Researcher: The target is methylated-DNA--[protein]-cysteine S-methyltransferase from a Chlamydiota bacterium.

Target sequence: MLLANSTKLQPVKKSWGQGACICPLHVFLFLNFRHLDRIILKQGKSFELFFCDAPEDRSVVEWFMSFLEGEHGPFPLPLVFNFSPFTKKVLEELKKIPLGKSLSYRQVAENIGHPKAARAVGNACNANPFPLVIPCHRVVQTGGKLGGFAYGTELKEDLLHFERETIAAMQAL

Starting minibinder: MTREEFDEKLSRMSDFSSPEEFLDFVEEELKSLSEEDQRLFLRQYEQFSGERSDDPERARRIAKMIVSFLLALRAEE

Computed backbone of the complex, before any changes:
């Protein structure tokens, strides 16, 4: 039995017109028999994938490359889901939020049929083991204030900025 | 034990013979990380511990993820 290796994705260098930039993010991936079990994020100096406990998966690499280009389909592997019915409803709703867009905690609560549960939506977002794939960073407070993020509000702000810049670059020419 | 002996044991995961050996490794590697990485690891460790399961395979999987994350942080530095 082999432990996870530190296989790295080569940094993806993208330019979407003047000022476009790579999201500087280290993505630690935990795969179990071709199921996604966990993602952990850390601010880094470049965008890098770390396959911590399984061999590199080409379809996963390709999904993240598409994410960086502002165009991604559904994630290619099934997720290991072990949550309450309420949390599942929240996470499924989050998956619908397009790159470069956001919803408020209240809007998510309304969309899943629990209009008074905005605080519980926030708790479900913090429990999300699949950041980026389930885009909990796209849920913000009413009025556009960030709210919390399991990996720090600075990283949340950087992710939202990156996504807006990427969409703007794609639309500009 | 030597670093190489530990790396070999870790590559097999099933070869940790005691909780004490596991904890000693975690403590030693944690000390070598930056304060920021120590905080990140401890936050994730807390979340992993909260996923406690009666299923022995799930418990082993969680322990493997904990160690694999620690090794990834070390390799990053």
């Amino acid at each position: 039995m082999l432990l996870a290796n530190s296989t790295k994705l080569q940094p993806v260098k993208k330019s979407w017109g003047q000022g476009a930039c790579i999201c500087p993010l280290h993505v630690f991936l935990f795969l179990n028999f071709r199921h996604l079990d966990r993602i952990i994020l850390k601010q880094g100096k470049s965008f890098e994938l770390f396959f911590c406990d399984a061999p590199e998966d080409r379809s996963v690499v390709e999904w993240f490359m598409s994410f960086l280009e502002g165009e991604h389909g559904p994630f290619p592997l099934p997720l290991v889901f072990n949550f309450s019915p309420f949390t599942k409803k929240v996470l499924e709703e989050l998956k619908k939020i397009p790159l470069g867009k956001s919803l408020s905690y209240r809007q998510v609560a309304e969309n899943i049929g629990h209009p008074k549960a905005a605080r519980a939506v926030g708790n479900a977002c913090n429990a999300n083991p699949f950041p980026l794939v389930i885009p909990c960073h796209r849920v913000v407070q009413t009025g556009g204030k960030l709210g919390g993020f399991a990996y720090g509000t600075e990283l949340k702000e950087d992710l939202l900025h990156f996504e807006r810049e990427t969409i703007a670059a794609m639309q500009a020419l | 034990m030597t670093r190489e002996e530990f790396d070999e044991k870790l590559s097999r995961m099933s070869d940790f013979s005691s909780p004490e050996e596991f904890l000693d490794f975690v403590e030693e590697e944690l000390k070598s990380l930056s304060e920021e990485d120590q905080r990140l690891f401890l936050r994730q460790y807390e979340q992993f511990s909260g996923e406690r399961s009666d299923d022995p395979e799930r418990a082993r999987r969680i322990a493997k993820m904990i160690v694999s994350f620690l090794l990834a942080l070390r390799a990053e530095e």

Modeller: All structures and outcomes here are computed predictions, not laboratory measurements.

Researcher: What happens with Arg58 to Lys and Arg61 to Gln, in the binder's helix 4?

Modeller: This mutant scores far below the starting design. Both arginines formed salt bridges with target Asp37, and Arg61 also engaged target Asp53 and the Leu31 backbone. Losing that network may explain the drop, though the mutant cannot be placed reliably.

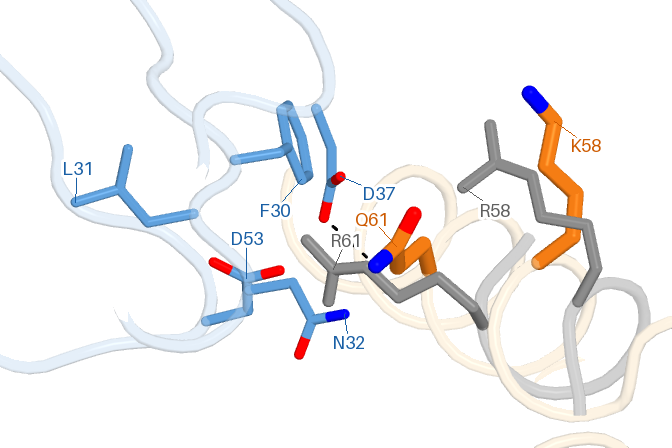
Arg61 to Gln and Arg58 to Lys, old side chains gray and new orange, with target Leu31, Asp37 and Asp53 in blue. Throughout, dashed lines are the polar contacts of just the one model drawn; the text counts only contacts that most of the models share.

Researcher: And Ser11 to Asp, Leu40 to Gln and Lys64 to Arg?

Modeller: They are predicted to weaken binding sharply. Leu40 rested against target Lys42, while the other two only grazed the target. Polar glutamine may suit that spot poorly, but there is no dependable pose to check.

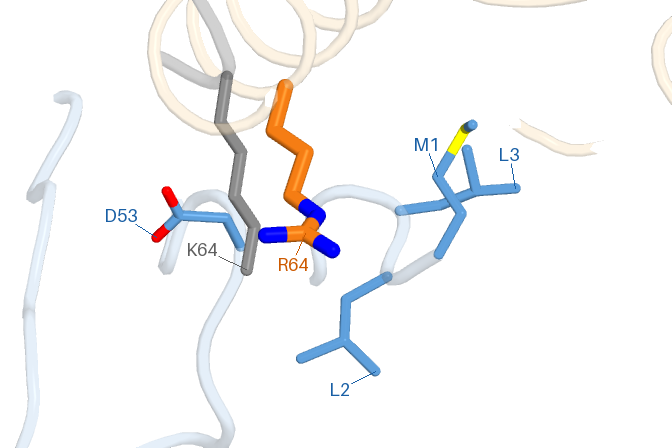
Lys64 to Arg, with target Leu2, Leu3 and Asp53.

Researcher: What about Leu40 to Phe with Phe69 to Leu?

Modeller: The pair is predicted to boost binding, and this mutant becomes the parent sequence. In helix 3, Phe40 extends the contact from target Lys42 to Ile40 and Leu41. In helix 4, the smaller Leu69 still covers the target's hydrophobic patch of Phe28, Phe30 and Ile40. Either replacement could be responsible.

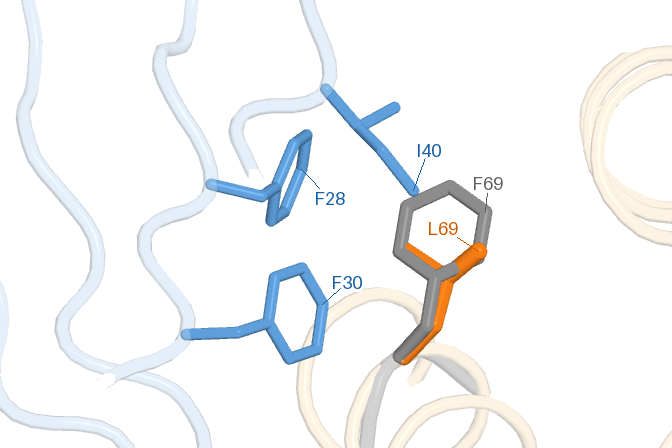
Phe69 to Leu, with target Phe28, Phe30 and Ile40.

Researcher: How do Gln47 to Lys, Met65 to Gln and Glu76 to Leu fare?

Modeller: They score far below the parent sequence. Lys47 hardly reaches the target, Gln65 hydrogen-bonds to target Asp37, and Leu76 gives up polar bonds to target His26 and Lys42, lying against Phe28 and Phe50. The binder shifts and its Arg58 and Arg61 lose salt bridges, a plausible cost.

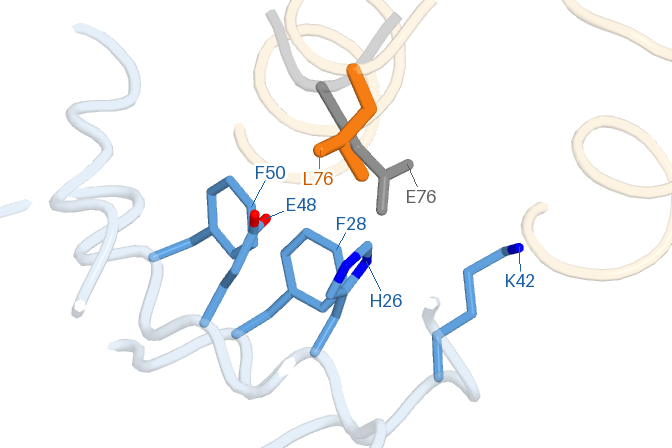
Glu76 to Leu, with target His26, Phe28, Lys42 and Phe50.

Researcher: And Ser11 to Lys with Met65 to Glu?

Modeller: Binding is predicted to diminish greatly. Binder position 11 has no lasting contact either way. Met65 lay against target Phe30 and Asp37, whereas Glu65 brings a negative charge near target Asp53, suggesting repulsion. The binder moves, and its Arg61 loses the backbone hydrogen bond.

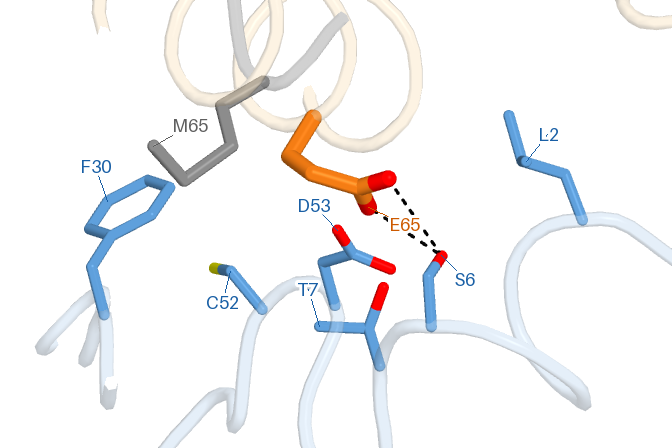
Met65 to Glu, old binder overlaid on the new pose, with target Phe30, Cys52 and Asp53.

Researcher: What of Phe48 to Asn, Met65 to Tyr and Ala75 to Met?

Modeller: That mutant scores far below the parent sequence. Asn48 abandons the ring's packing against target Arg38 and Ile40, which Tyr65 now contacts, and Met75 meets target Phe50. Binder Glu51 and Arg58 lose their salt bridges in the shifted pose, and the new contacts apparently cannot compensate.

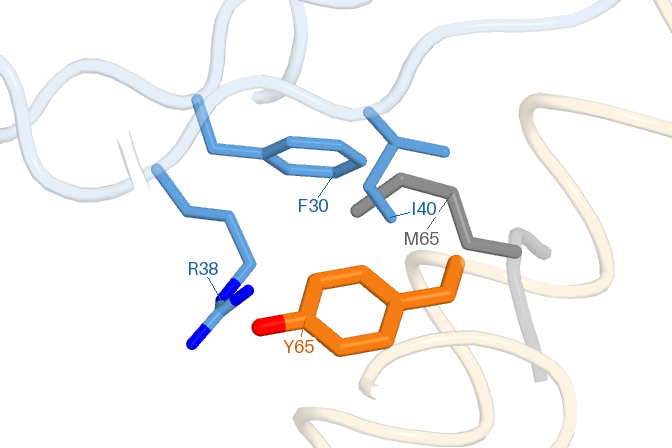
Met65 to Tyr, old binder overlaid on the new pose, with target Phe30, Arg38 and Ile40.

Researcher: How about Gln47 to Lys, Ala75 to Leu and Glu76 to Ser?

Modeller: These are predicted to strengthen binding, and all three enter the parent sequence. As the pose adjusts, Leu75 gains a nonpolar contact with target Pro11, while Lys47 only brushes target Ala150. Ser76 keeps target Phe50 but releases His26 and Lys42, so the glutamate's polar bonds seem dispensable. No single replacement can be credited.

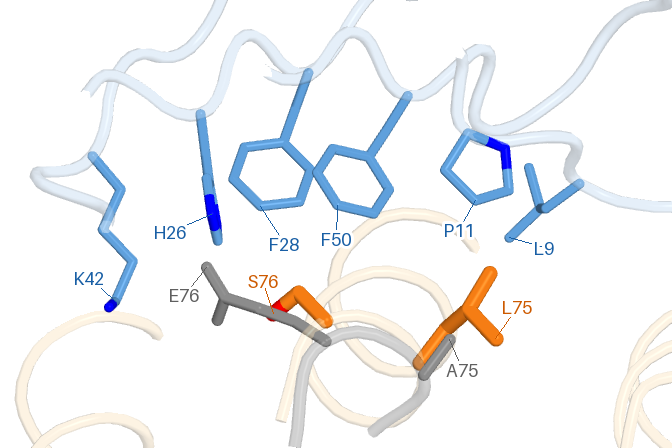
Glu76 to Ser and Ala75 to Leu, with target Pro11, His26, Lys42 and Phe50.

Researcher: What follows from the binder's Asp15 to Ser, Asp37 to Asn and Gly50 to Lys?

Modeller: The mutant scores about level with the parent sequence, which stays. Asn37 hydrogen-bonds to target Lys42 in place of a salt bridge, and binder Glu36 takes up that charge pairing, perhaps compensating. The other two positions make no stable contact.

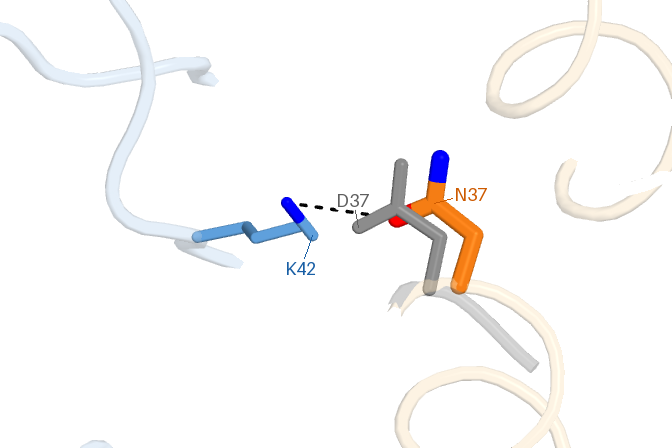
Binder Asp37 to Asn, with target Lys42.

Researcher: And Leu69 to Phe with Ser76 to Met?

Modeller: They are predicted to weaken binding. Phe69 covers the same patch as leucine, and Met76 adds target His26 and Phe28. However, binder Ser68 and Ala72 lose target Asp53 and Cys52 respectively, as though the extra bulk displaces helix 4.

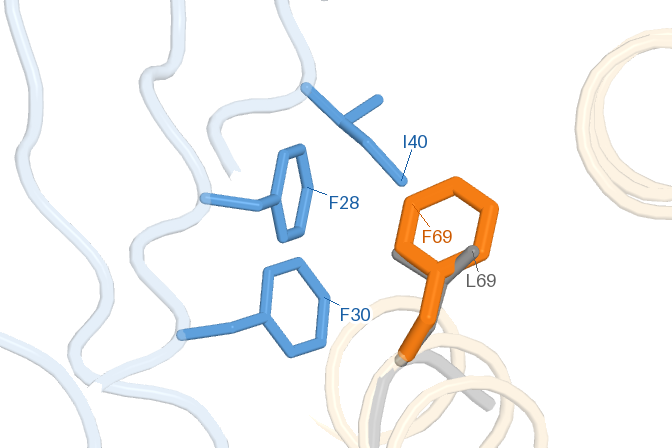
Leu69 to Phe, with target Phe28, Phe30 and Ile40.

Researcher: What about Phe6 to His and Arg58 to Lys?

Modeller: Predicted binding is essentially unchanged, and the parent sequence is kept. In helix 1, His6 loses the packing against target Leu9. Lys58 loses the salt bridge to target Asp37 but also escapes the like charge of target Arg38. This tolerance hints that replacing Arg61 was the costlier change in the first mutant.

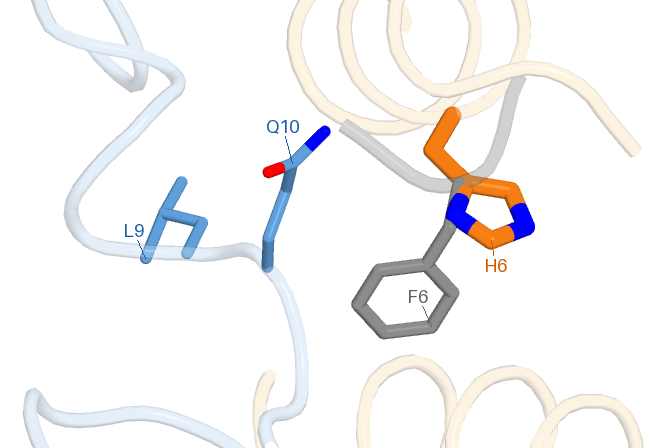
Phe6 to His, with target Leu9 and Gln10.

Researcher: How do binder Asp37 to Glu and Leu69 to Ile compare?

Modeller: They score far below the parent sequence. The original residues paired with target Lys42 and covered the hydrophobic patch. Glutamate's length or isoleucine's branching near the backbone might spoil the fit, but without a trustworthy pose the cause stays open.

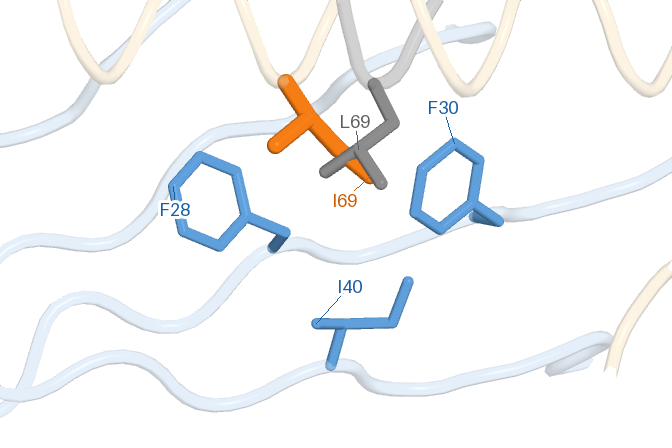
Leu69 to Ile, with target Phe28, Phe30 and Ile40.

Researcher: And binder Asp37 to Asn, Phe40 to Leu and Ser76 to Met?

Modeller: This combination is predicted to diminish binding. Asn37 scarcely reaches target Lys42, and Leu40 lacks the ring's contact with target Ile40. Met76 again accompanies a shift that costs contacts with target Cys52 and Asp53, suggesting it is too large.

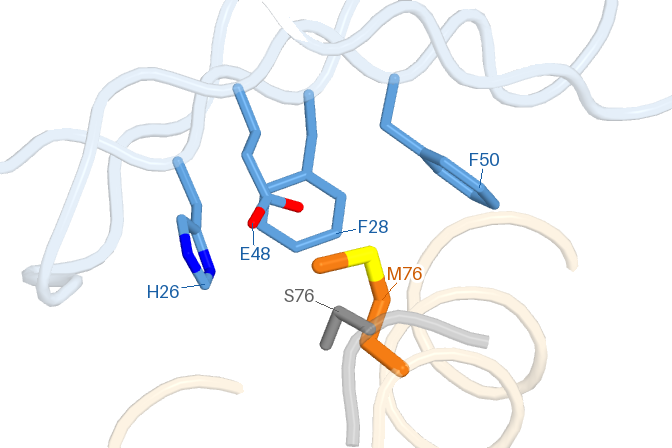
Ser76 to Met, with target His26, Phe28 and Phe50.

Researcher: What do Leu10 to Met, Glu51 to Gly and Ser76 to Ala do?

Modeller: They score below the parent sequence. Ala76 retains target Phe50, and Met10 loses only a marginal contact. Gly51 is the likelier cause, since it removes the salt bridge to target Arg38 and may loosen helix 3.

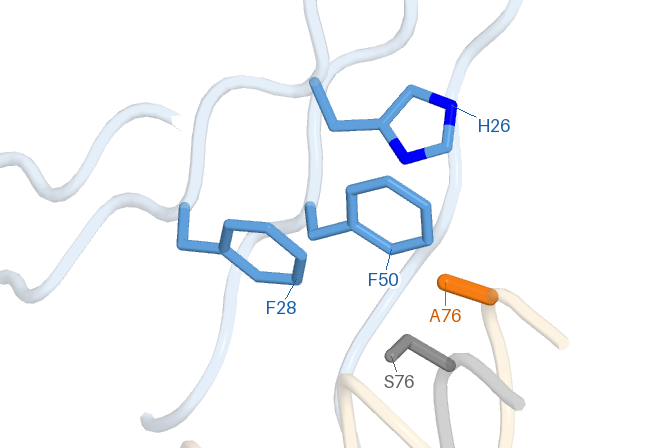
Ser76 to Ala, with target His26, Phe28 and Phe50.

Researcher: What about Phe48 to Trp, Arg60 to Glu and Leu75 to Thr?

Modeller: Binding is predicted to weaken severely. The binder docks differently, with position 48 off target Arg38 and Ile40, and position 75 off target Pro11. Position 60 has no persistent contact either way. Tryptophan may be too bulky, or threonine too short and polar.

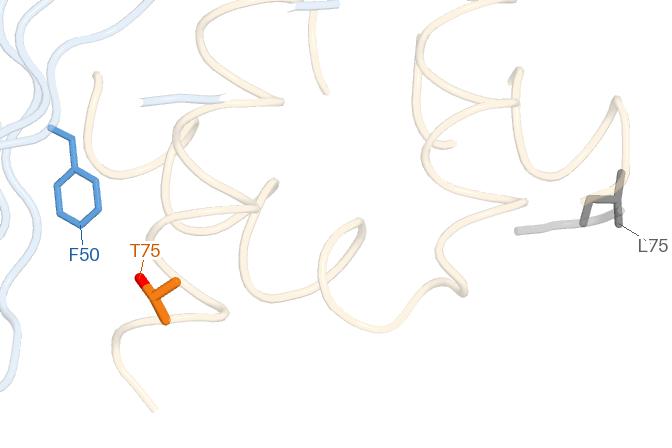
Leu75 to Thr, old binder overlaid on the new pose, with target Phe50.

Researcher: And Phe6 to Tyr, Phe40 to Trp and Ser68 to Trp?

Modeller: The mutant scores below the parent sequence. Tyr6 and Trp40 keep the existing partners, and Trp68 adds target Phe30. Yet binder Ala72 and Leu73 lose target Cys52 and Phe28 respectively, possibly because the large ring props helix 4 away.

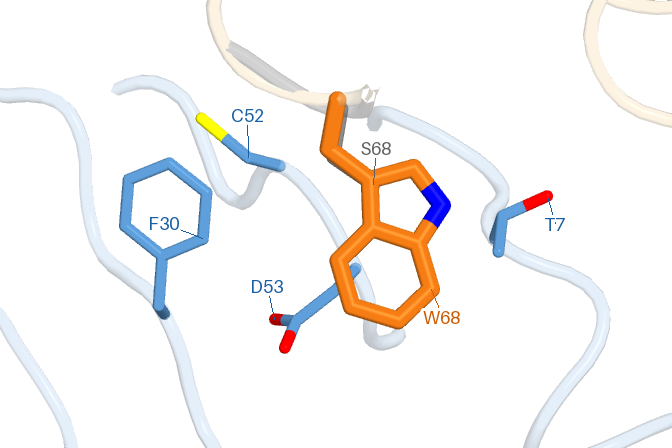
Ser68 to Trp, with target Phe30, Cys52 and Asp53.

Researcher: How do Asp7 to Tyr, Glu51 to Asp and Leu69 to Met fare?

Modeller: They are predicted to diminish binding steeply. Met69 stays on the hydrophobic patch, but Tyr7 leaves target Lys8, and Asp51 seems too short to pair with target Arg38. The pose moves, also breaking binder Arg58's salt bridge.

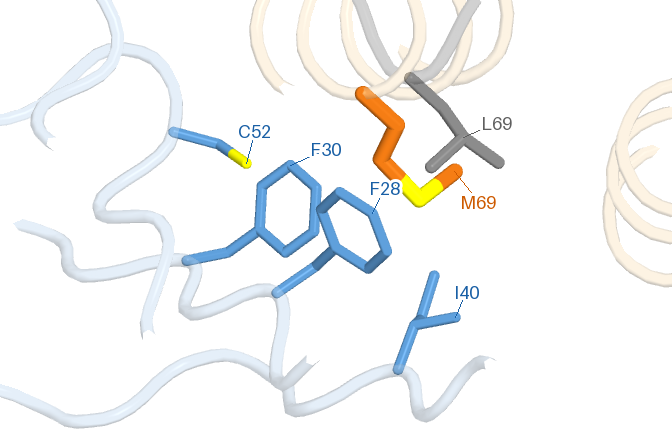
Leu69 to Met, old binder overlaid on the new pose, with target Phe28, Phe30 and Ile40.

Researcher: What of Phe6 to Val, Arg61 to Phe and Leu69 to Met?

Modeller: This mutant scores below the parent sequence. Val6 trades target Leu9 for Leu3, and Met69 keeps leucine's partners. Phe61 cannot reproduce arginine's salt bridges to target Asp37 and Asp53 or its hydrogen bond to Leu31, probably the main loss.

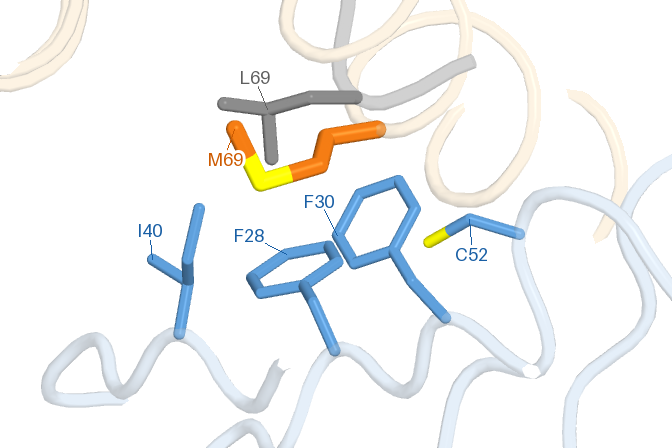
Leu69 to Met, with target Phe28, Phe30, Ile40 and Cys52.

Researcher: And Phe6 to Ile with Met65 to Leu?

Modeller: The pair is predicted to weaken binding. Ile6 leaves target Leu9, while Leu65 keeps target Phe30 but exchanges Asp37 for Arg38. Binder Ser68 also loses target Asp53. Methionine's flexible, unbranched chain may fit better here.

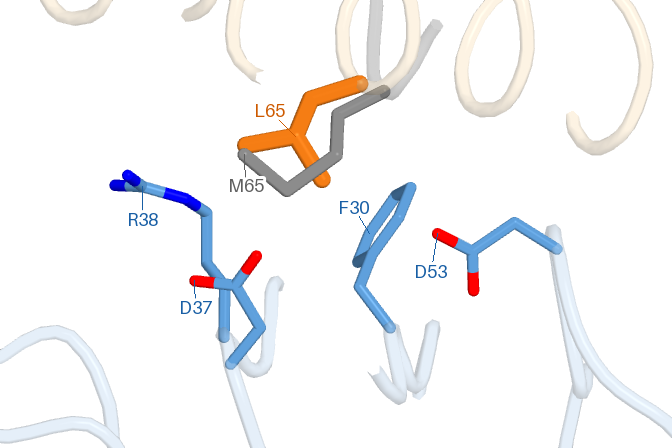
Met65 to Leu, with target Phe30, Asp37, Arg38 and Asp53.

Researcher: Which design comes out best overall?

Modeller: The one carrying Leu40 to Phe, Gln47 to Lys, Phe69 to Leu, Ala75 to Leu and Glu76 to Ser. It scores above the start, with a confidently modelled interface.

Final sequence: MTREEFDEKLSRMSDFSSPEEFLDFVEEELKSLSEEDQRFFLRQYEKFSGERSDDPERARRIAKMIVSLLLALRLSE

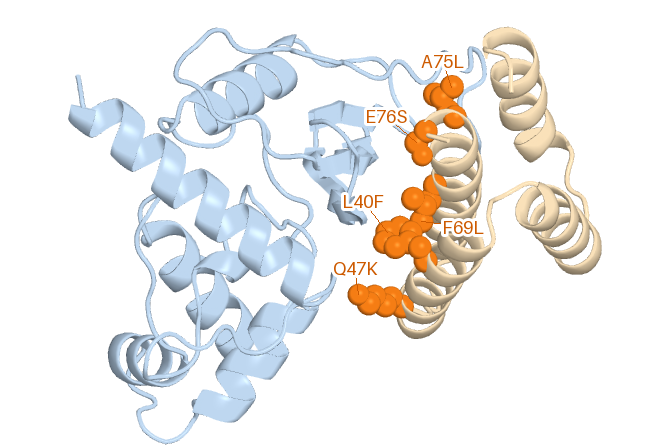
The final complex, target pale blue and binder pale orange, with side chains that differ from the start as orange spheres.

Researcher: So what does this target want from a binder?

Modeller: The predictions favor nonpolar packing from helices 3 and 4 across the target's strands: Phe40 and Phe48 against target Ile40, Met65 against target Phe30, and Leu69 on the hydrophobic patch. Nearby, they favor Leu75 against target Pro11 and a small Ser76 beside target Phe50. Long, complementary charges border this core, with Arg61 bridging target Asp37 and Asp53, and Glu51 reaching target Arg38.

They disfavor removing those charges, replacing Phe48, putting polar or acidic side chains at binder position 65, and adding bulk at 68 or 76. Mutants that replace Leu69 with Phe, Ile or Met also score lower. Because every mutant combines replacements, each single-position preference remains an inference.